Side-chain changes in a minibinder against a DUF4468 protein

The target is a DUF4468 domain-containing protein from Cytophagales.

Target sequence: MKLLLLFSLLSFNFWAQTFPVDPLSGKIYYAEEVLVKDGPQFDLYHRAKAWFAAGKNKKALQTDDLANGLLVGRNYRFVSVPDGNKAQTYRLWYTVKLEMEDDRYWYSITDFLLEGEQLPNAAGVKAHKSKVPLEALVLTKNGTDPKEKKEILNKLLEKATHKSILALIKELKASML

Starting binder: MSDEIDRELREFLLRVIENGPKSPELRAEVRRRFREYRRNRDGGDVSREYFMLYDHAMEKLSS

A model of the two together, with the target as the first chain:
Amino acid sequence: MKLLLLFSLLSFNFWAQTFPVDPLSGKIYYAEEVLVKDGPQFDLYHRAKAWFAAGKNKKALQTDDLANGLLVGRNYRFVSVPDGNKAQTYRLWYTVKLEMEDDRYWYSITDFLLEGEQLPNAAGVKAHKSKVPLEALVLTKNGTDPKEKKEILNKLLEKATHKSILALIKELKASML
Amino acid sequence: MSDEIDRELREFLLRVIENGPKSPELRAEVRRRFREYRRNRDGGDVSREYFMLYDHAMEKLSS
């Protein structure tokens, strides 16, 4: 008596993808609309400008359009990962767009760039300083050995940058209350 | 509630992304339609896809 065993190929990909990706550009892209009760557009605009001014880049604002309730700015945050006996610290650059109306705004955050020394990247020509799109580090597989130091650093950077972006969003929302 | 309204906006934004002429009038219309769509969602979530498409359309139309 022969039993035919049918192996059904179940392709449930429960990808816990750390980063939201814009499929048109392949870039990491965060966006959300936030409701603010009793928040006239001008008050939200003023809070947003103050939030940009409190950032580390003194020339953060690129677009300032009060008439359309639009602000665009580029800023950075420090992220750190362990590297043997000491932490390696990088600048995580990003662009934030805010559009504001009465009682609401929305943000998008994209154009992520890591800056620092000895980044694991595809163009590892410079050993000292590099600027690498975040996507090149966290969305592209760079090695086959998960125990390789390069792959370990990439995983640490993925976790640290994700956590930093979530903190950035939380700080923005707190400033817009 | 209305998948047709969602599909109509997505198709409009995609046409603008693909072939939209750089026109202040079209840019203002894209902004107006997107802001109206958001307000008509009656406090419901607008998916990140629609913000992404809007951002692409507005970039296409910027001079």

All structures and binding outcomes here are computer predictions, not measurements.

Problem 1. In the starting binder, how do R31->N, M52->N, D55->W and H56->I look for binding?

Solution. Poor; predicted binding deteriorates sharply. In helix 3, M52 and H56 originally lie against the target loop around D22 and L24, while D55 hydrogen bonds to target Y29 and S108 and pairs with K97. The changed binder sits differently: N52 and I56 have no steady partner, W55 meets target F42, Y45 and L66, and position 31 in helix 2 trades target N68 for P40. These new contacts apparently cannot replace the old network. The start remains the running best.

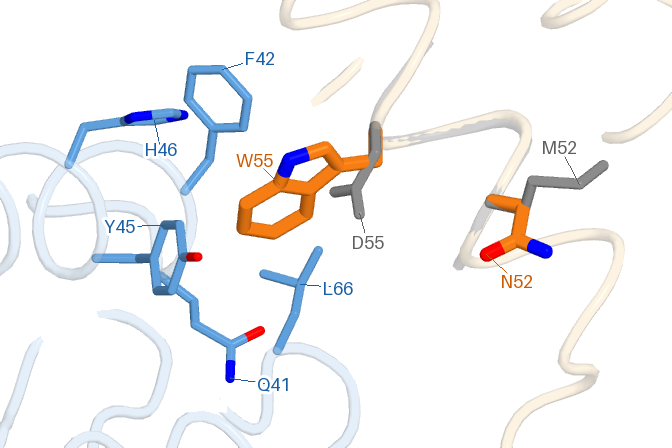
D55->W and M52->N, with the old binder laid onto the new pose, old side chains gray, new ones orange, and target Q41, F42, Y45, H46 and L66 blue. Only one of the repeated predictions is pictured each time, with dashes for its possible hydrogen bonds; a bond that most other predictions lack is treated as absent in the text.

Problem 2. What do R27->K, V46->T, E49->T and F51->L do to the interaction with the target?

Solution. They tighten the predicted interaction. Loop residue V46 only grazes target E33, whereas threonine, similar in size but bearing a hydroxyl, packs and hydrogen bonds there. In helix 3, L51 keeps the backbone bond to target Y29 and the contacts with A31 and W106, exchanging E33 for E32. Positions 27 and 49 make no steady target contact, so T46 and L51 are the likelier contributors, though neither is isolated. All four changes enter the running best.

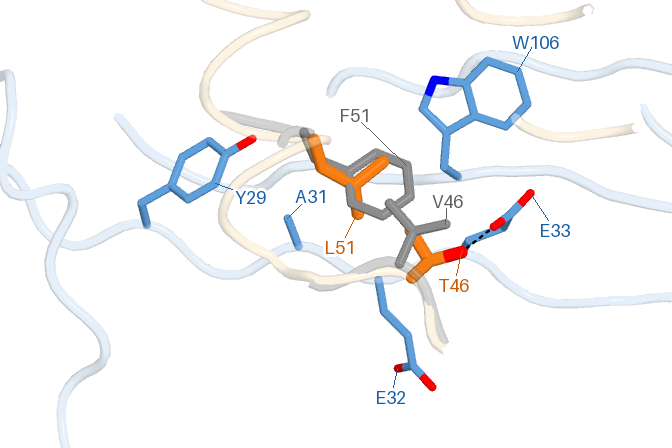
F51->L and V46->T beside target Y29, A31, E32, E33 and W106.

Problem 3. Are R31->K, T46->V, L51->V and Y54->W likely to strengthen binding?

Solution. No, they are predicted to weaken it greatly, and the binder cannot be placed reliably. V46 lacks the hydroxyl that bonds to target E33, and W54 lacks the one that bonds to target E99. K31 shortens another partner of E99, and V51 may fall short of target W106. Any of these could contribute.

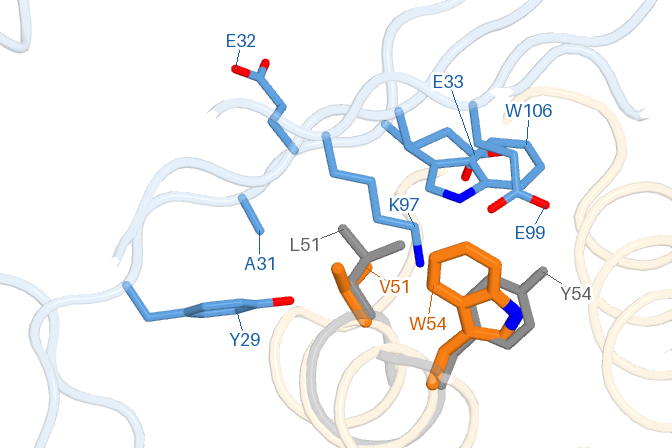
L51->V and Y54->W laid onto the earlier pose, near target Y29, E99 and W106.

Problem 4. How do F34->Y, L51->R, Y54->K and D55->E look for binding?

Solution. Poor; computed binding falls far below the running best, with no dependable pose. F34 in helix 2 joins L51 and Y54 around target W106, so two positive charges and an added hydroxyl plausibly spoil a hydrophobic cluster. E55 keeps its charge, but its extra length may upset the bonds to target Y29, S108 and K97.

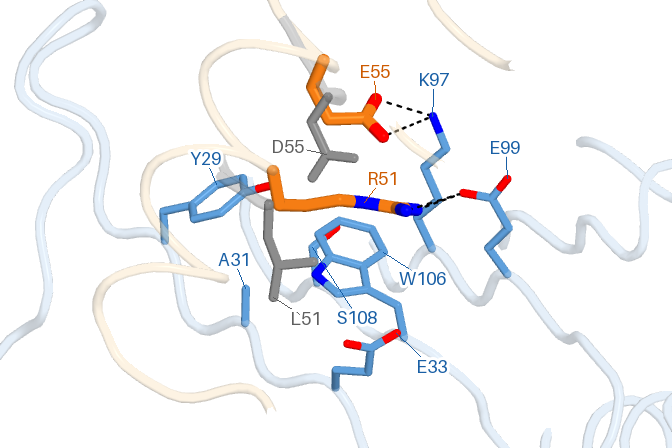
L51->R and D55->E with target Y29, K97, W106 and S108.

Problem 5. What do F34->I, T46->S, L51->N and M52->F do to the interaction?

Solution. They loosen it severely in the model, leaving the binder's position uncertain. I34 removes an aromatic neighbour of target W106, and N51 brings a polar amide to the same nonpolar patch. S46 keeps a hydroxyl but sheds a methyl beside target E33. Rigid F52 may follow the target's D22 to L24 loop less well than flexible methionine.

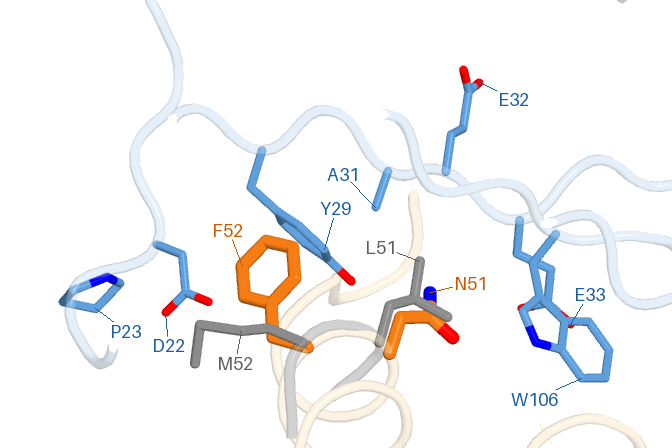
M52->F and L51->N overlaid on the earlier pose, with target D22, P23, Y29 and W106.

Problem 6. Are R38->Y, R39->Q, R48->K and Y54->I likely to strengthen binding?

Solution. No, much weaker binding is expected, and no clear arrangement emerges. In the running best, R38 and R39 of helix 2 form salt bridges with target E33 and E101, which neutral replacements cannot do. I54 has no hydroxyl for target E99, and K48 in helix 3 may cover target P20 and Y29 less well than arginine.

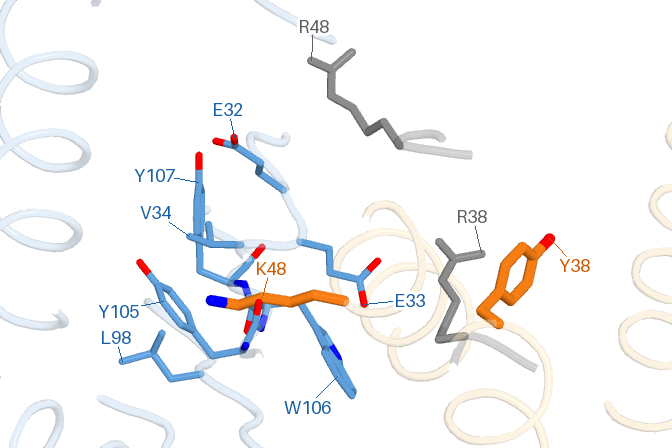
R48->K and R38->Y laid onto the earlier pose, with target E32, E33, Y105 and W106.

Problem 7. How do F34->I, R35->Q, R38->V and L51->E look for binding?

Solution. Poor; modelled binding drops steeply, and the new contacts are uncertain. R35 in helix 2 normally pairs with target E99 and bonds to the backbone of target N68. Removing two arginines while adding a glutamate probably suits this acidic face badly. I34 and E51 also alter the nonpolar cover of target W106.

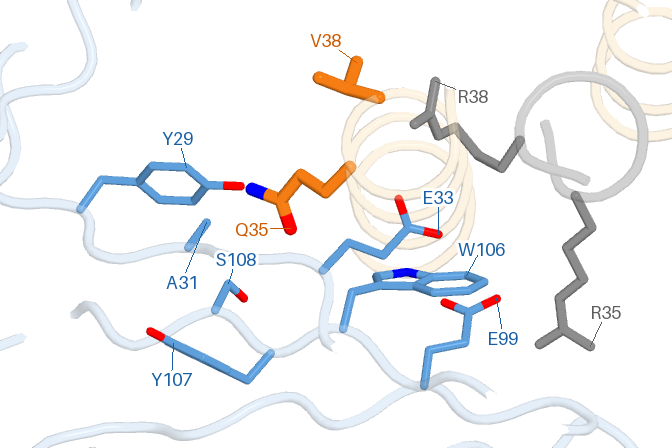
R35->Q and R38->V superposed on the earlier pose, near target E33, E99 and W106.

Problem 8. What does D42->L do to the interaction?

Solution. Nothing notable; the predicted interaction holds. Loop residue D42 forms a salt bridge with target R104, while leucine finds no lasting partner. The bridge therefore seems dispensable, as charge pairs exposed to water often are. The running best keeps D42.

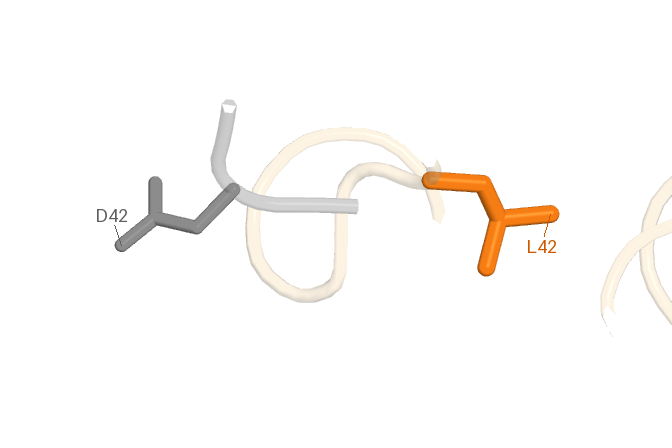
D42->L, with the old binder laid onto the new pose and no target residue near enough to draw.

Problem 9. Are D42->K, T46->I, R48->A and L51->F likely to strengthen binding?

Solution. No, the prediction is far weaker. I46 loses the hydrogen bond to target E33, and A48 gives up target P20 and Y29, merely brushing A31. K42 loses the bridge to target R104, while F51 still rests against target W106. Since that bridge seems dispensable and F51 fits the starting interface, positions 46 and 48 are reasonable suspects, although the charge reversal and the loss of leucine may also cost something.

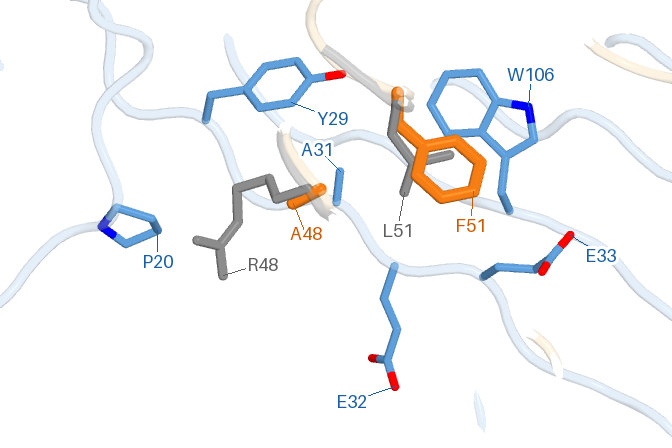
L51->F and R48->A beside target P20, Y29, A31 and W106.

Problem 10. How do R35->T, D42->H, M52->F and M58->P look for binding?

Solution. Poor; predicted binding worsens greatly, without a trustworthy pose. T35 and H42 give up the charges that pair with target E99 and R104, and F52 changes the shape offered to the target loop around P23. M58 only skims target K97, but proline there may distort helix 3, which carries much of the interface.

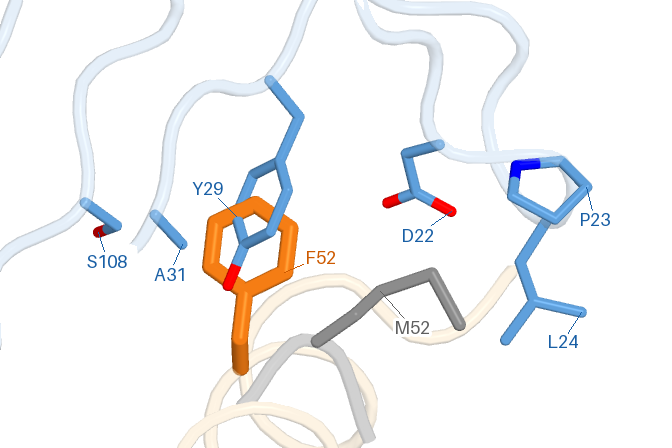
M52->F laid onto the earlier pose, with target D22, P23, L24 and Y29.

Problem 11. What do R31->T, R35->V, T46->R and M52->R do to the interaction?

Solution. They loosen the computed interaction drastically, and the placement is unresolved. Both arginines that pair with target E99 are gone. The new arginines replace a compact partner of target E33 and a nonpolar partner of target P23 and L24. Net charge is unchanged, which suggests that the position and fit of the charges matter.

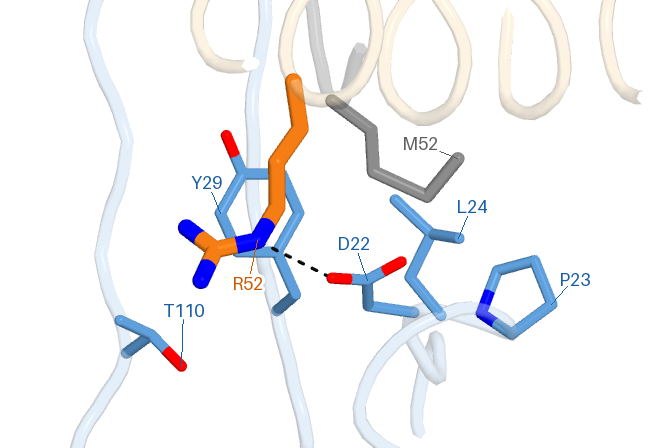
M52->R with target D22, P23, L24, Y29 and T110.

Problem 12. Are R35->N, D42->N, L51->V and M58->L likely to strengthen binding?

Solution. No, they are expected to weaken it substantially, and no convincing complex forms in the model. N35 lacks the reach and charge that suit target E99, and V51 offers less reach toward target A31 and W106. These seem likelier causes than the loss of D42's bridge to target R104 or M58's faint contact with target K97.

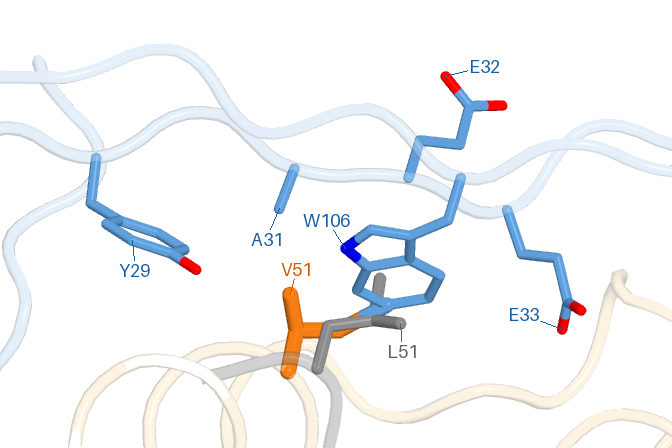
L51->V beside target Y29, A31, E32, E33 and W106.

Problem 13. How do R38->I, R48->M, L51->E and L53->I look for binding?

Solution. Poor; modelled binding is far worse, and the pose is unreliable. E51 again puts a negative charge at a nonpolar contact near target E32 and E33. I38 cannot pair with E33, and M48 replaces the arginine lying against target Y29. L53 hardly reaches target L24, though isoleucine may suit helix 3 less well.

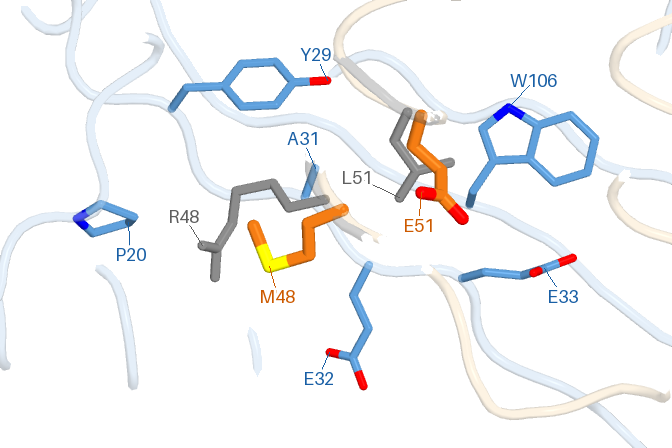
L51->E and R48->M overlaid on the earlier pose, with target P20, Y29, E32, E33 and W106.

Problem 14. What do R39->D, R48->I, Y54->N and M58->Y do to the interaction?

Solution. They are predicted to loosen it greatly, with no settled placement. D39 would face target E101 with a like charge, and N54 lacks the ring that lies against target E99 and W106. I48 alters the contact with target P20 and Y29, while Y58 adds bulk near target K97. Their separate costs are unknown.

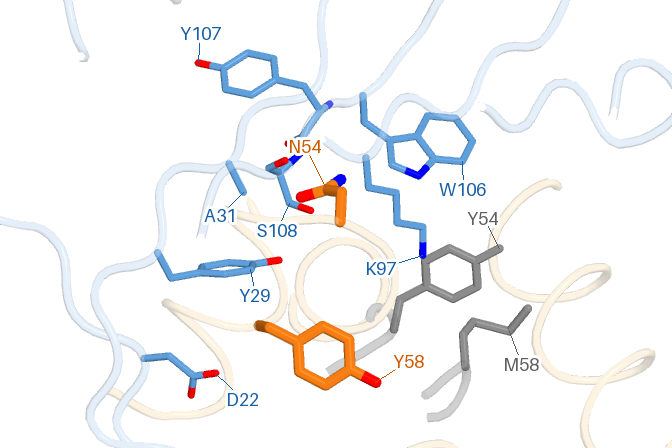
Y54->N and M58->Y laid onto the earlier pose, near target Y29, K97, W106 and S108.

Problem 15. Are M1->S, I5->L, D45->T and S63->Q likely to strengthen binding?

Solution. Yes, stronger binding is predicted. Loop residue D45 has no steady partner, but T45 settles against target E33 and L35, and binder T46 gains a backbone hydrogen bond to E33. Removing a negative charge plausibly lets the loop approach this glutamate. Binder R38 regains target E101 and W106, while binder D42 loses its salt bridge. Positions 1, 5 and 63 stay off the interface, so contacts cannot explain any part they play. All four changes join the running best.

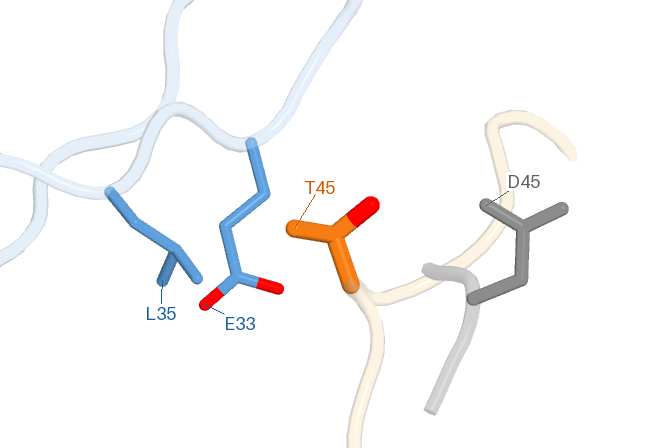
D45->T beside target E33 and L35, with the old binder laid onto the new pose.

Problem 16. How does R38->Q look for binding?

Solution. Promising: predicted binding improves. R38 pairs with target E33 and E101 but also sits near the target's positive R104. Neutral Q38 hydrogen bonds to E33, stays against target W106, and both packs and makes a backbone hydrogen bond with R104. Relief of repulsion and a better fit apparently outweigh the lost salt bridges, even as binder R31 loses its bridge to target E99 and binder Y54 its contact with W106. The change is kept.

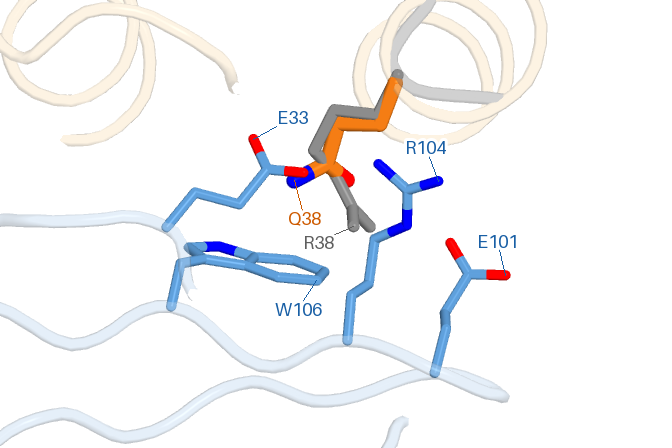
R38->Q with target E33, E101, R104 and W106, the old binder laid onto the new pose.

The best design overall carries R27->K, V46->T, E49->T, F51->L, M1->S, I5->L, D45->T, S63->Q and R38->Q. It has a confidently modelled interface and is predicted to bind far better than the start.

Final binder: SSDELDRELREFLLRVIENGPKSPELKAEVRRRFREYQRNRDGGTTSRTYLMLYDHAMEKLSQ

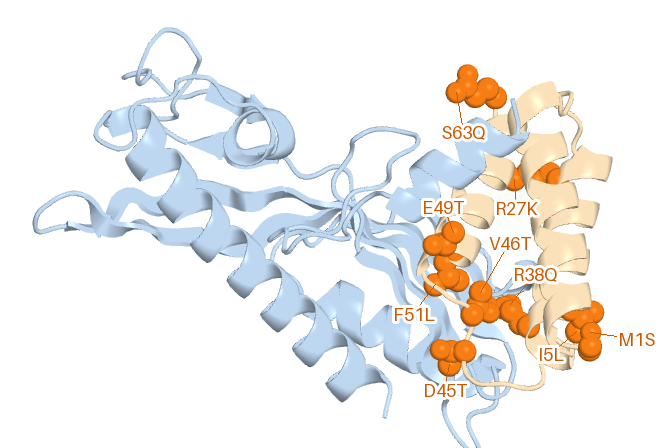
The whole final complex, with the target pale blue, the binder pale orange and side chains that differ from the start as orange spheres.

The predictions favor a binder that covers target W106 with nonpolar F34 and L51 and meets target E99 and E101 with arginines at 35 and 39 and the hydroxyl of Y54. Near target E33 they favor neutral polar residues: threonines at 45 and 46, and glutamine at 38, where target R104 is close. Only the glutamine's benefit is shown by a single change. Binder R48, M52, D55 and H56 hold target Y29 and the D22 to L24 loop, with D55 also pairing with target K97, while binder R31 rests against target N68.

Judging from grouped changes, the predictions disfavor charged, polar or shorter residues at 51, replacement of F34, R35, R48, M52, Y54 or D55, acidic residues facing the target's glutamates, and proline in helix 3.